Side-chain changes in an antibody Fv modeled against a manganese transport regulator

The target is a manganese transport regulator from Actinomycetota, possibly a single domain of it: MPAGAFERYLEVIYGITAEGREVRVKEIAAALSVSNPSVSEMVDRLVDNGFVTHDKYSHIALTPKGRRVAKGLDRKHETIKSFFINVLDVDEDVADRDACEIEHVISDETLNRLVSYLDSLSP

The starting Fv, numbered sequentially along each chain, is: VH: EVQLVESGGDLVKPGGSLKLSCAASRFRSTLLQMSWVRQTPDKRLEWVATILLVRGTQYYPDSVKGRFTISRDNAKNTLYLQMSSLRSEDTAMYYCARNDFYYFEYWGQGTSVTVSS VL: DVVMTQTPLSLPVSLGDQASISCRSSQSLDDHNGLSRLHWYLQKPGQSPKVLMYKVGFRASGVSDRFSGSGSGTDFTLKISRVEAEDLGVYFCSQSRKLRHTFGAGTKLELK

A model of the two together, with the target as the first chain:
Amino acid sequence: MPAGAFERYLEVIYGITAEGREVRVKEIAAALSVSNPSVSEMVDRLVDNGFVTHDKYSHIALTPKGRRVAKGLDRKHETIKSFFINVLDVDEDVADRDACEIEHVISDETLNRLVSYLDSLSP
Amino acid sequence: EVQLVESGGDLVKPGGSLKLSCAASRFRSTLLQMSWVRQTPDKRLEWVATILLVRGTQYYPDSVKGRFTISRDNAKNTLYLQMSSLRSEDTAMYYCARNDFYYFEYWGQGTSVTVSS
Amino acid sequence: DVVMTQTPLSLPVSLGDQASISCRSSQSLDDHNGLSRLHWYLQKPGQSPKVLMYKVGFRASGVSDRFSGSGSGTDFTLKISRVEAEDLGVYFCSQSRKLRHTFGAGTKLELK
Repeated sequence: MPAGAFERYLEVIYGITAEGREVRVKEIAAALSVSNPSVSEMVDRLVDNGFVTHDKYSHIALTPKGRRVAKGLDRKHETIKSFFINVLDVDEDVADRDACEIEHVISDETLNRLVSYLDSLSP
Repeated sequence: EVQLVESGGDLVKPGGSLKLSCAASRFRSTLLQMSWVRQTPDKRLEWVATILLVRGTQYYPDSVKGRFTISRDNAKNTLYLQMSSLRSEDTAMYYCARNDFYYFEYWGQGTSVTVSS
Repeated sequence: DVVMTQTPLSLPVSLGDQASISCRSSQSLDDHNGLSRLHWYLQKPGQSPKVLMYKVGFRASGVSDRFSGSGSGTDFTLKISRVEAEDLGVYFCSQSRKLRHTFGAGTKLELK
């Protein structure tokens, strides 16, 4: 399973948690438009890799490791969107959509250089 | 440290003009926008202008479009708001802000503009 | 523009009370990642507004865990578990789903 798939799940779990809601397989499935069995399989992999816990009452929660990854994705989104709008003058809705997709595939090296570039433009 | 200091607020008559200034300290960050946000006497907040610091693109709400112009002097690190055709509803405390596309992170202390006969 | 409607406009409390403030938007604030671009500011007397909560439930640096935010789509709530004197002031919600930021009318949290 590609790293981007893990990230998309962690973002959804993070979002539901931020809303103050309990995270269950059905809520994740609805948010990602995938089947409950597919979600259950991925959650098992996320547990095995230390990103989430899944108790016997079906509650799914981010571990500290999972929370750090989810927060890192928000930083990626913000950085990419900032570049598109502030440097390239891309339309707001287009920049937001493109940033959402690119954040899952951009390497850390490229992102770090992008952050350094944006920082260098700060007056 | 981040400092934003507004000046130029005054009492003006309707139809008049006024130019506000915001002296900004230089600091490195990904906050690549500056804005003016005003607070009317009833305490309502209204965004009134943003400039993108890299390209200079300007955005305004309809309430001030065509009457207000945001600009920046990069050499002085100073933000301006040129206001014309002022109306009584433009009476407010005008804040300078440094922001990204989420929220206004840094605010000045404001400069007061009163438009009355 | 996105219209933000706050209720109540005035919220009298006693210290130690729980307080709840509602914010509704005229259109969804959810982004493509499922996070809502809804933020809260607190303006204490004689001060400029300062960000309190961002993206619904995330506390700004130095903000007490007595503050919590919830909601999605168009309906959002800020809660204070136990009101302290330092919490008094005017609370504003705002949206950044569009570059043209808009604010709620404010809720004045004040002693009875």

All structures here are computed models, and every binding outcome is a prediction drawn from them, not a measurement.

For the heavy-chain R26F variant, predicted affinity stays level with the starting design, which remains the incumbent. The change trades a positive charge in CDR-H1 for an aromatic ring, but neither model places the antibody reliably enough to assign contacts.

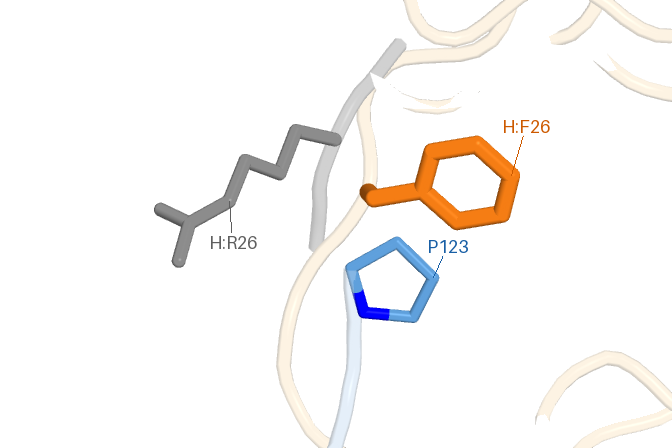
Heavy-chain R26F near target P123, with the old side chain gray, the new one orange and the target blue. Dashes in these pictures mark polar contacts in a single prediction; the text counts only contacts that most of the models share.

Predicted affinity after heavy-chain L32T + R98V and light-chain L99K is reduced. These changes shrink side chains in CDR-H1 and CDR-H3 and move a positive charge to CDR-L3. With the pose still uncertain, contacts cannot explain the decline.

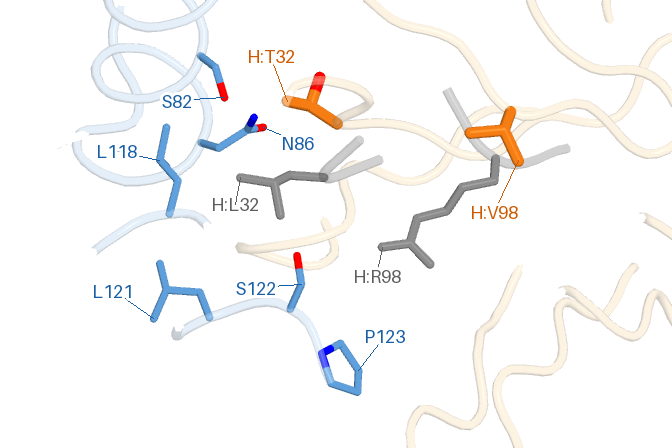
Heavy-chain L32T + R98V with target N86, L118, L121 and S122.

Consider light-chain R37H + K55R, which tends to leave predicted binding alone. CDR-L1 loses an arginine and CDR-L2 keeps its charge, but no dependable pose emerges, and the incumbent stands.

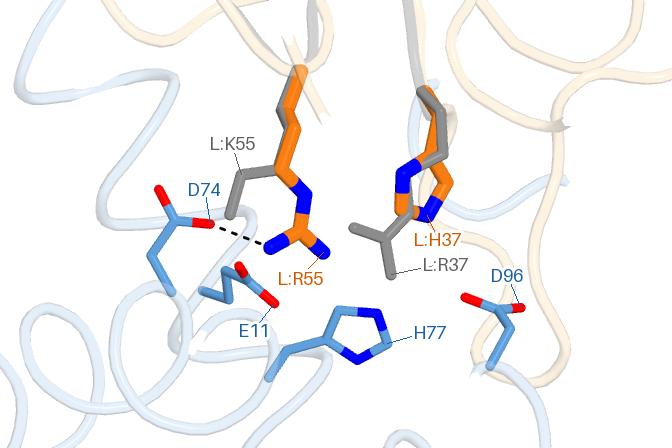
Light-chain R37H + K55R with target E11, D74, H77 and D96, the old binder overlaid on the new pose.

The computed affinity of the variant with heavy-chain S29F and light-chain L99R comes out even with the incumbent. An added ring in CDR-H1 and a long cation in CDR-L3 leave the placement unresolved, and neither is kept.

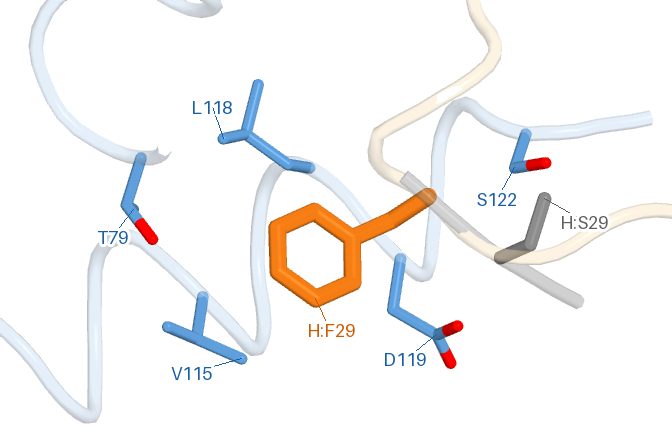
Heavy-chain S29F with target T79, V115, L118 and D119.

For the light-chain L99A variant, predicted affinity rises, making it the new incumbent. The model now settles on a pose, with this CDR-L3 alanine just grazing target E92. Neither lysine nor arginine here, each tried with other changes, produced such a pose, so a small side chain may let the loop approach the target.

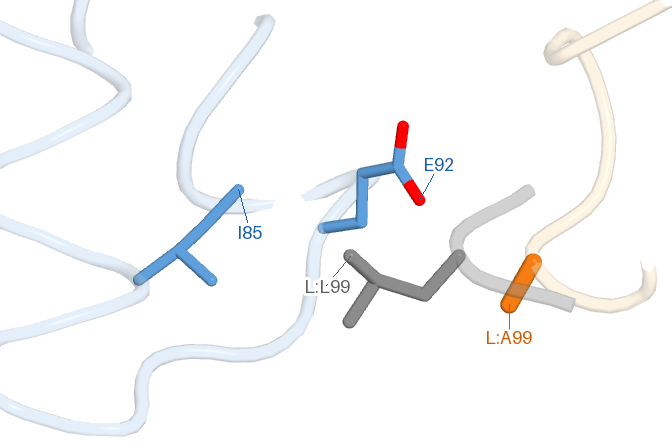
Light-chain L99A with target I85 and E92.

Modeled affinity after heavy-chain R28T + L32Y is reduced, and the pair is discarded. In the incumbent's CDR-H1, R28 rests against target D119, and L32 against target N86, L118, L121 and S122. The variant has no reliable pose, perhaps because this arrangement depends on one or both contacts.

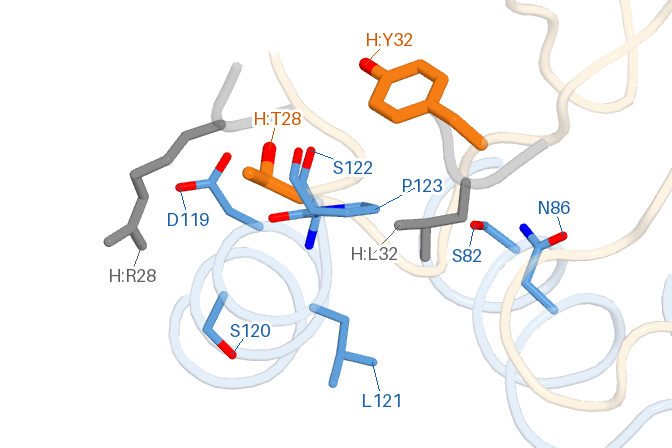
Heavy-chain R28T + L32Y with target N86, D119, L121 and S122, the variant overlaid on the earlier pose.

Consider heavy-chain Y102F with light-chain G34A, which together tend to leave computed binding alone. The CDR-H3 ring lies against target E78 with or without its hydroxyl, and the CDR-L1 alanine, like glycine, only brushes target G15 and E19. A few heavy-chain contacts lapse, including the hydrogen bond from T57 to target D89. The incumbent stays.

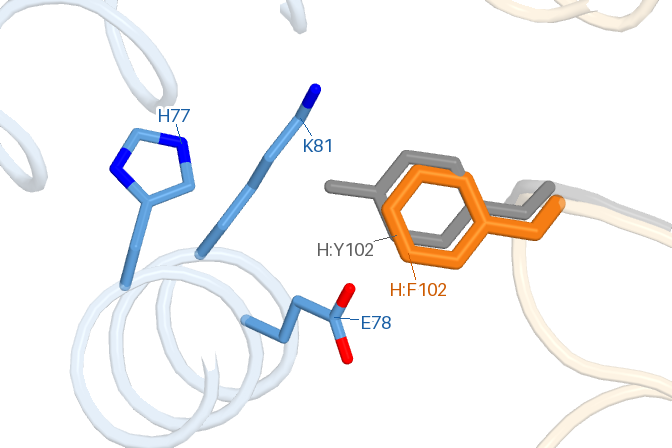
Heavy-chain Y102F with target H77, E78 and K81.

The predicted affinity of the light-chain F58L + K98R variant comes out ahead, and both changes are kept. In CDR-L2, leucine retains the phenylalanine's contact with target A18 but gives up Y14. Neither lysine nor arginine at CDR-L3 position 98 holds a steady contact. Light-chain S72 gains target R21 while heavy-chain L32 loses two partners, so the contacts offer no clear explanation.

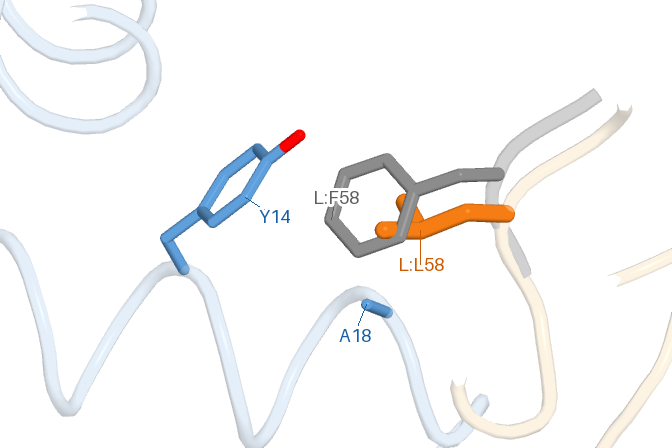
Light-chain F58L with target Y14 and A18.

For the light-chain D30K + H32S + R37Y variant, expected affinity rises, and it becomes the incumbent. In CDR-L1, R37 formed a salt bridge with target D96 but sat near the like charge of target K81; tyrosine instead hydrogen-bonds to K81. Serine keeps the histidine's hydrogen bond to target D96 and adds backbone-mediated ones, while K30 skims target E19. Relieved repulsion and added hydrogen bonds are plausible causes, though the three changes cannot be separated.

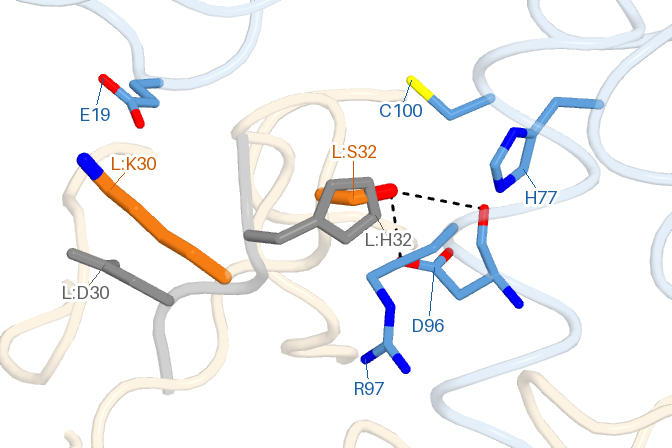
Light-chain D30K + H32S with target E19, D96, R97 and C100.

Predicted affinity after heavy-chain R98Q and light-chain R98Y is sharply reduced. In the incumbent, the light-chain arginine now forms salt bridges with target E92 and D93, which tyrosine scarcely reaches. The heavy-chain arginine hydrogen-bonds to target S122, whereas glutamine finds no stable partner. Losing charge pairing at an acidic patch is probably costly, but either change could be responsible, and both are dropped.

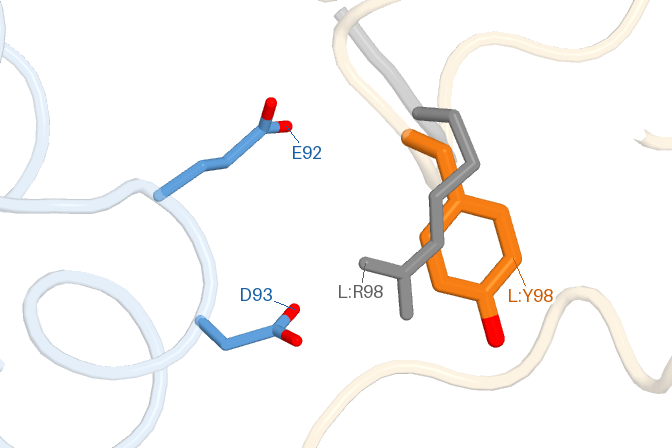
Light-chain R98Y with target E92 and D93.

Consider light-chain G34S + G57N, which tends to leave modeled binding alone. Position 34 remains at the fringe of target E19. In CDR-L2, asparagine replaces the glycine's backbone hydrogen bond to target A18 with packing, and light-chain L58 loses its contact with that alanine. The exchange brings no advantage over the incumbent.

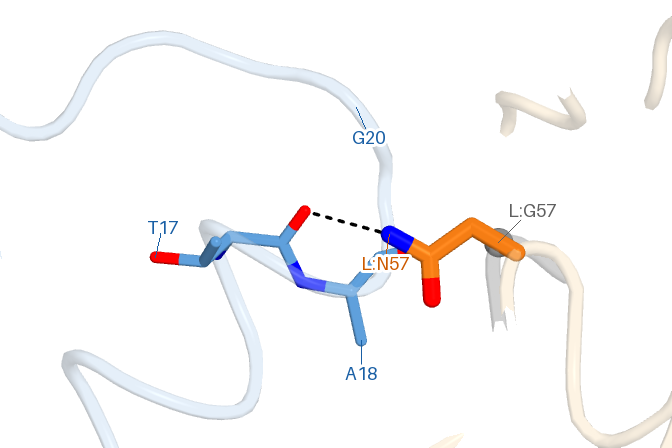
Light-chain G57N with target T17, A18 and G20.

The computed affinity of the heavy-chain R28T + L32Y variant, now built on the current incumbent, comes out even, and it is not adopted. Both positions lose their contacts, with target D119 and with target N86, L118 and L121 respectively. However, heavy-chain L52, N74 and Y102 gain target N86, P123 and D74. These gains and the improved light chain may cushion a pair that was previously harmful.

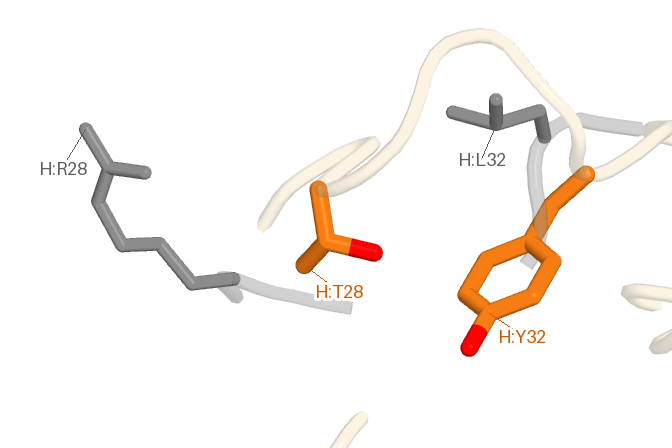
Heavy-chain R28T + L32Y, the old binder overlaid on the new pose, with no target residue close enough to draw.

For the heavy-chain T30A + V54F variant, predicted affinity rises greatly, and both changes are carried forward. In CDR-H2, phenylalanine extends the valine's contact with target V87 and L121 to L118. In CDR-H1, where threonine made only glancing contacts, alanine sits against target L118 and makes a backbone hydrogen bond to D119. Heavy-chain L31 also engages target S82, F83 and N86, as heavy-chain L32 withdraws from N86 and L118. Together, the smaller residue and larger ring appear to cover this hydrophobic patch better.

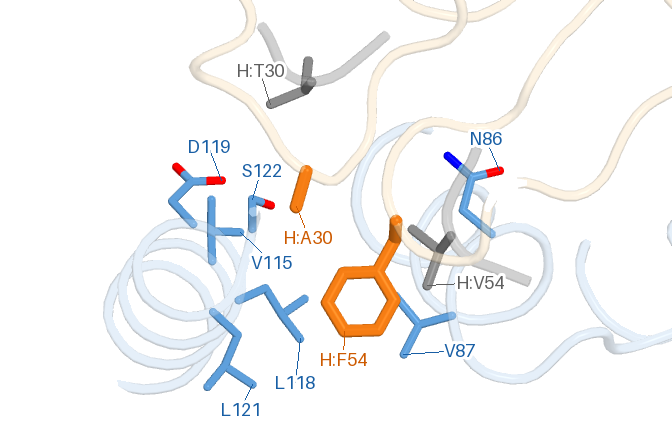
Heavy-chain T30A + V54F with target V87, L118, D119 and L121.

Expected affinity after heavy-chain R55S and light-chain L35M + S36T is essentially unchanged. The CDR-H2 serine gives up the arginine's packing against target N86 and V87, and hydrogen-bonds to the backbone of N86 instead of V87. In CDR-L1, methionine reaches target Y14 and threonine hydrogen-bonds to target E19. Gains and losses seem to cancel, leaving the incumbent in place.

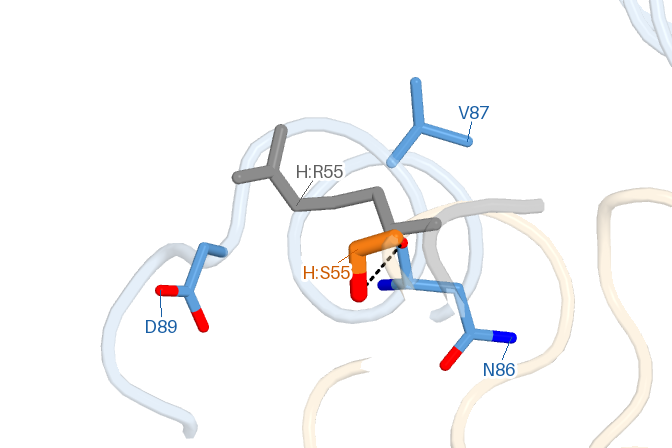
Heavy-chain R55S with target N86, V87 and D89.

Consider heavy-chain L53A, which markedly worsens predicted binding. Neither residue at this CDR-H2 position touches the target consistently, yet heavy-chain L31 loses its packing against target F83 and its backbone hydrogen bond to N86. The leucine may therefore support the neighboring loop, and it is retained.

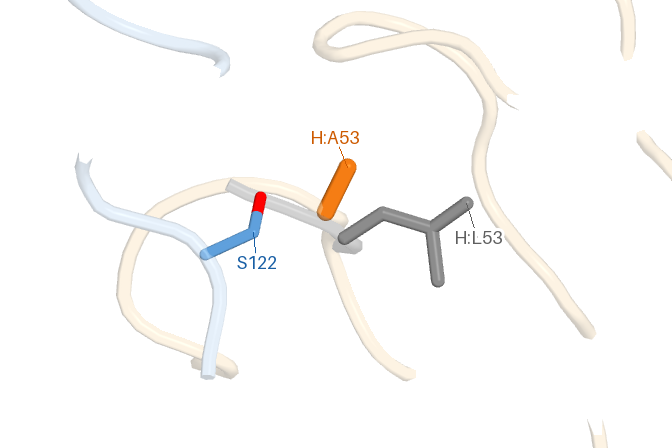
Heavy-chain L53A with target S122, the old binder overlaid on the new pose.

The best design carries heavy-chain T30A + V54F and light-chain D30K + H32S + R37Y + F58L + K98R + L99A. It has a confidently modeled interface and is predicted to bind far better than the start.

Its sequence is: VH: EVQLVESGGDLVKPGGSLKLSCAASRFRSALLQMSWVRQTPDKRLEWVATILLFRGTQYYPDSVKGRFTISRDNAKNTLYLQMSSLRSEDTAMYYCARNDFYYFEYWGQGTSVTVSS VL: DVVMTQTPLSLPVSLGDQASISCRSSQSLKDSNGLSYLHWYLQKPGQSPKVLMYKVGLRASGVSDRFSGSGSGTDFTLKISRVEAEDLGVYFCSQSRRARHTFGAGTKLELK

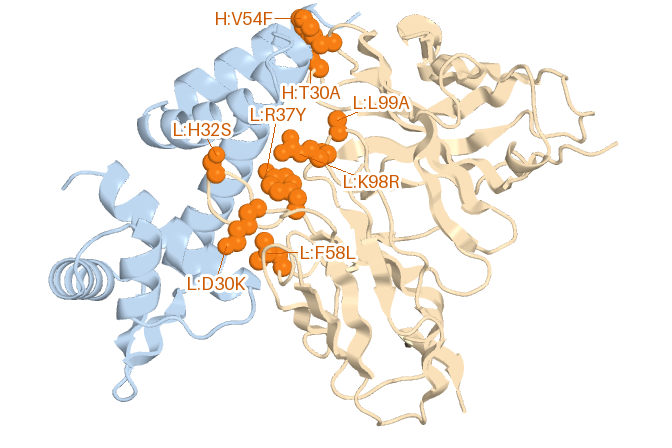
The final complex, with the target pale blue, the binder pale orange and side chains that differ from the start as orange spheres.

The predictions favor nonpolar heavy-chain residues over target F83, V87, L118 and L121: a small one at 30, leucine at 31 and an aromatic ring at 54, with leucine at 53 as apparent support. Heavy-chain F101 adds packing against target R75, E78 and T79.

On the light chain, they favor positive charges facing acidic residues, with K55 paired to target D74 and E78, R97 to D93, and R98 to E92 and D93. CDR-L1 supplies neutral hydrogen-bonding groups: S32 for target D96, N33 for E11, H77 and E103, and Y37, in the final model, for E78. Light-chain position 99 does best with a small side chain, its backbone hydrogen-bonding to target E92. The models argue against trimming heavy-chain L53, removing both position-98 arginines together, or restoring leucine at light-chain 99.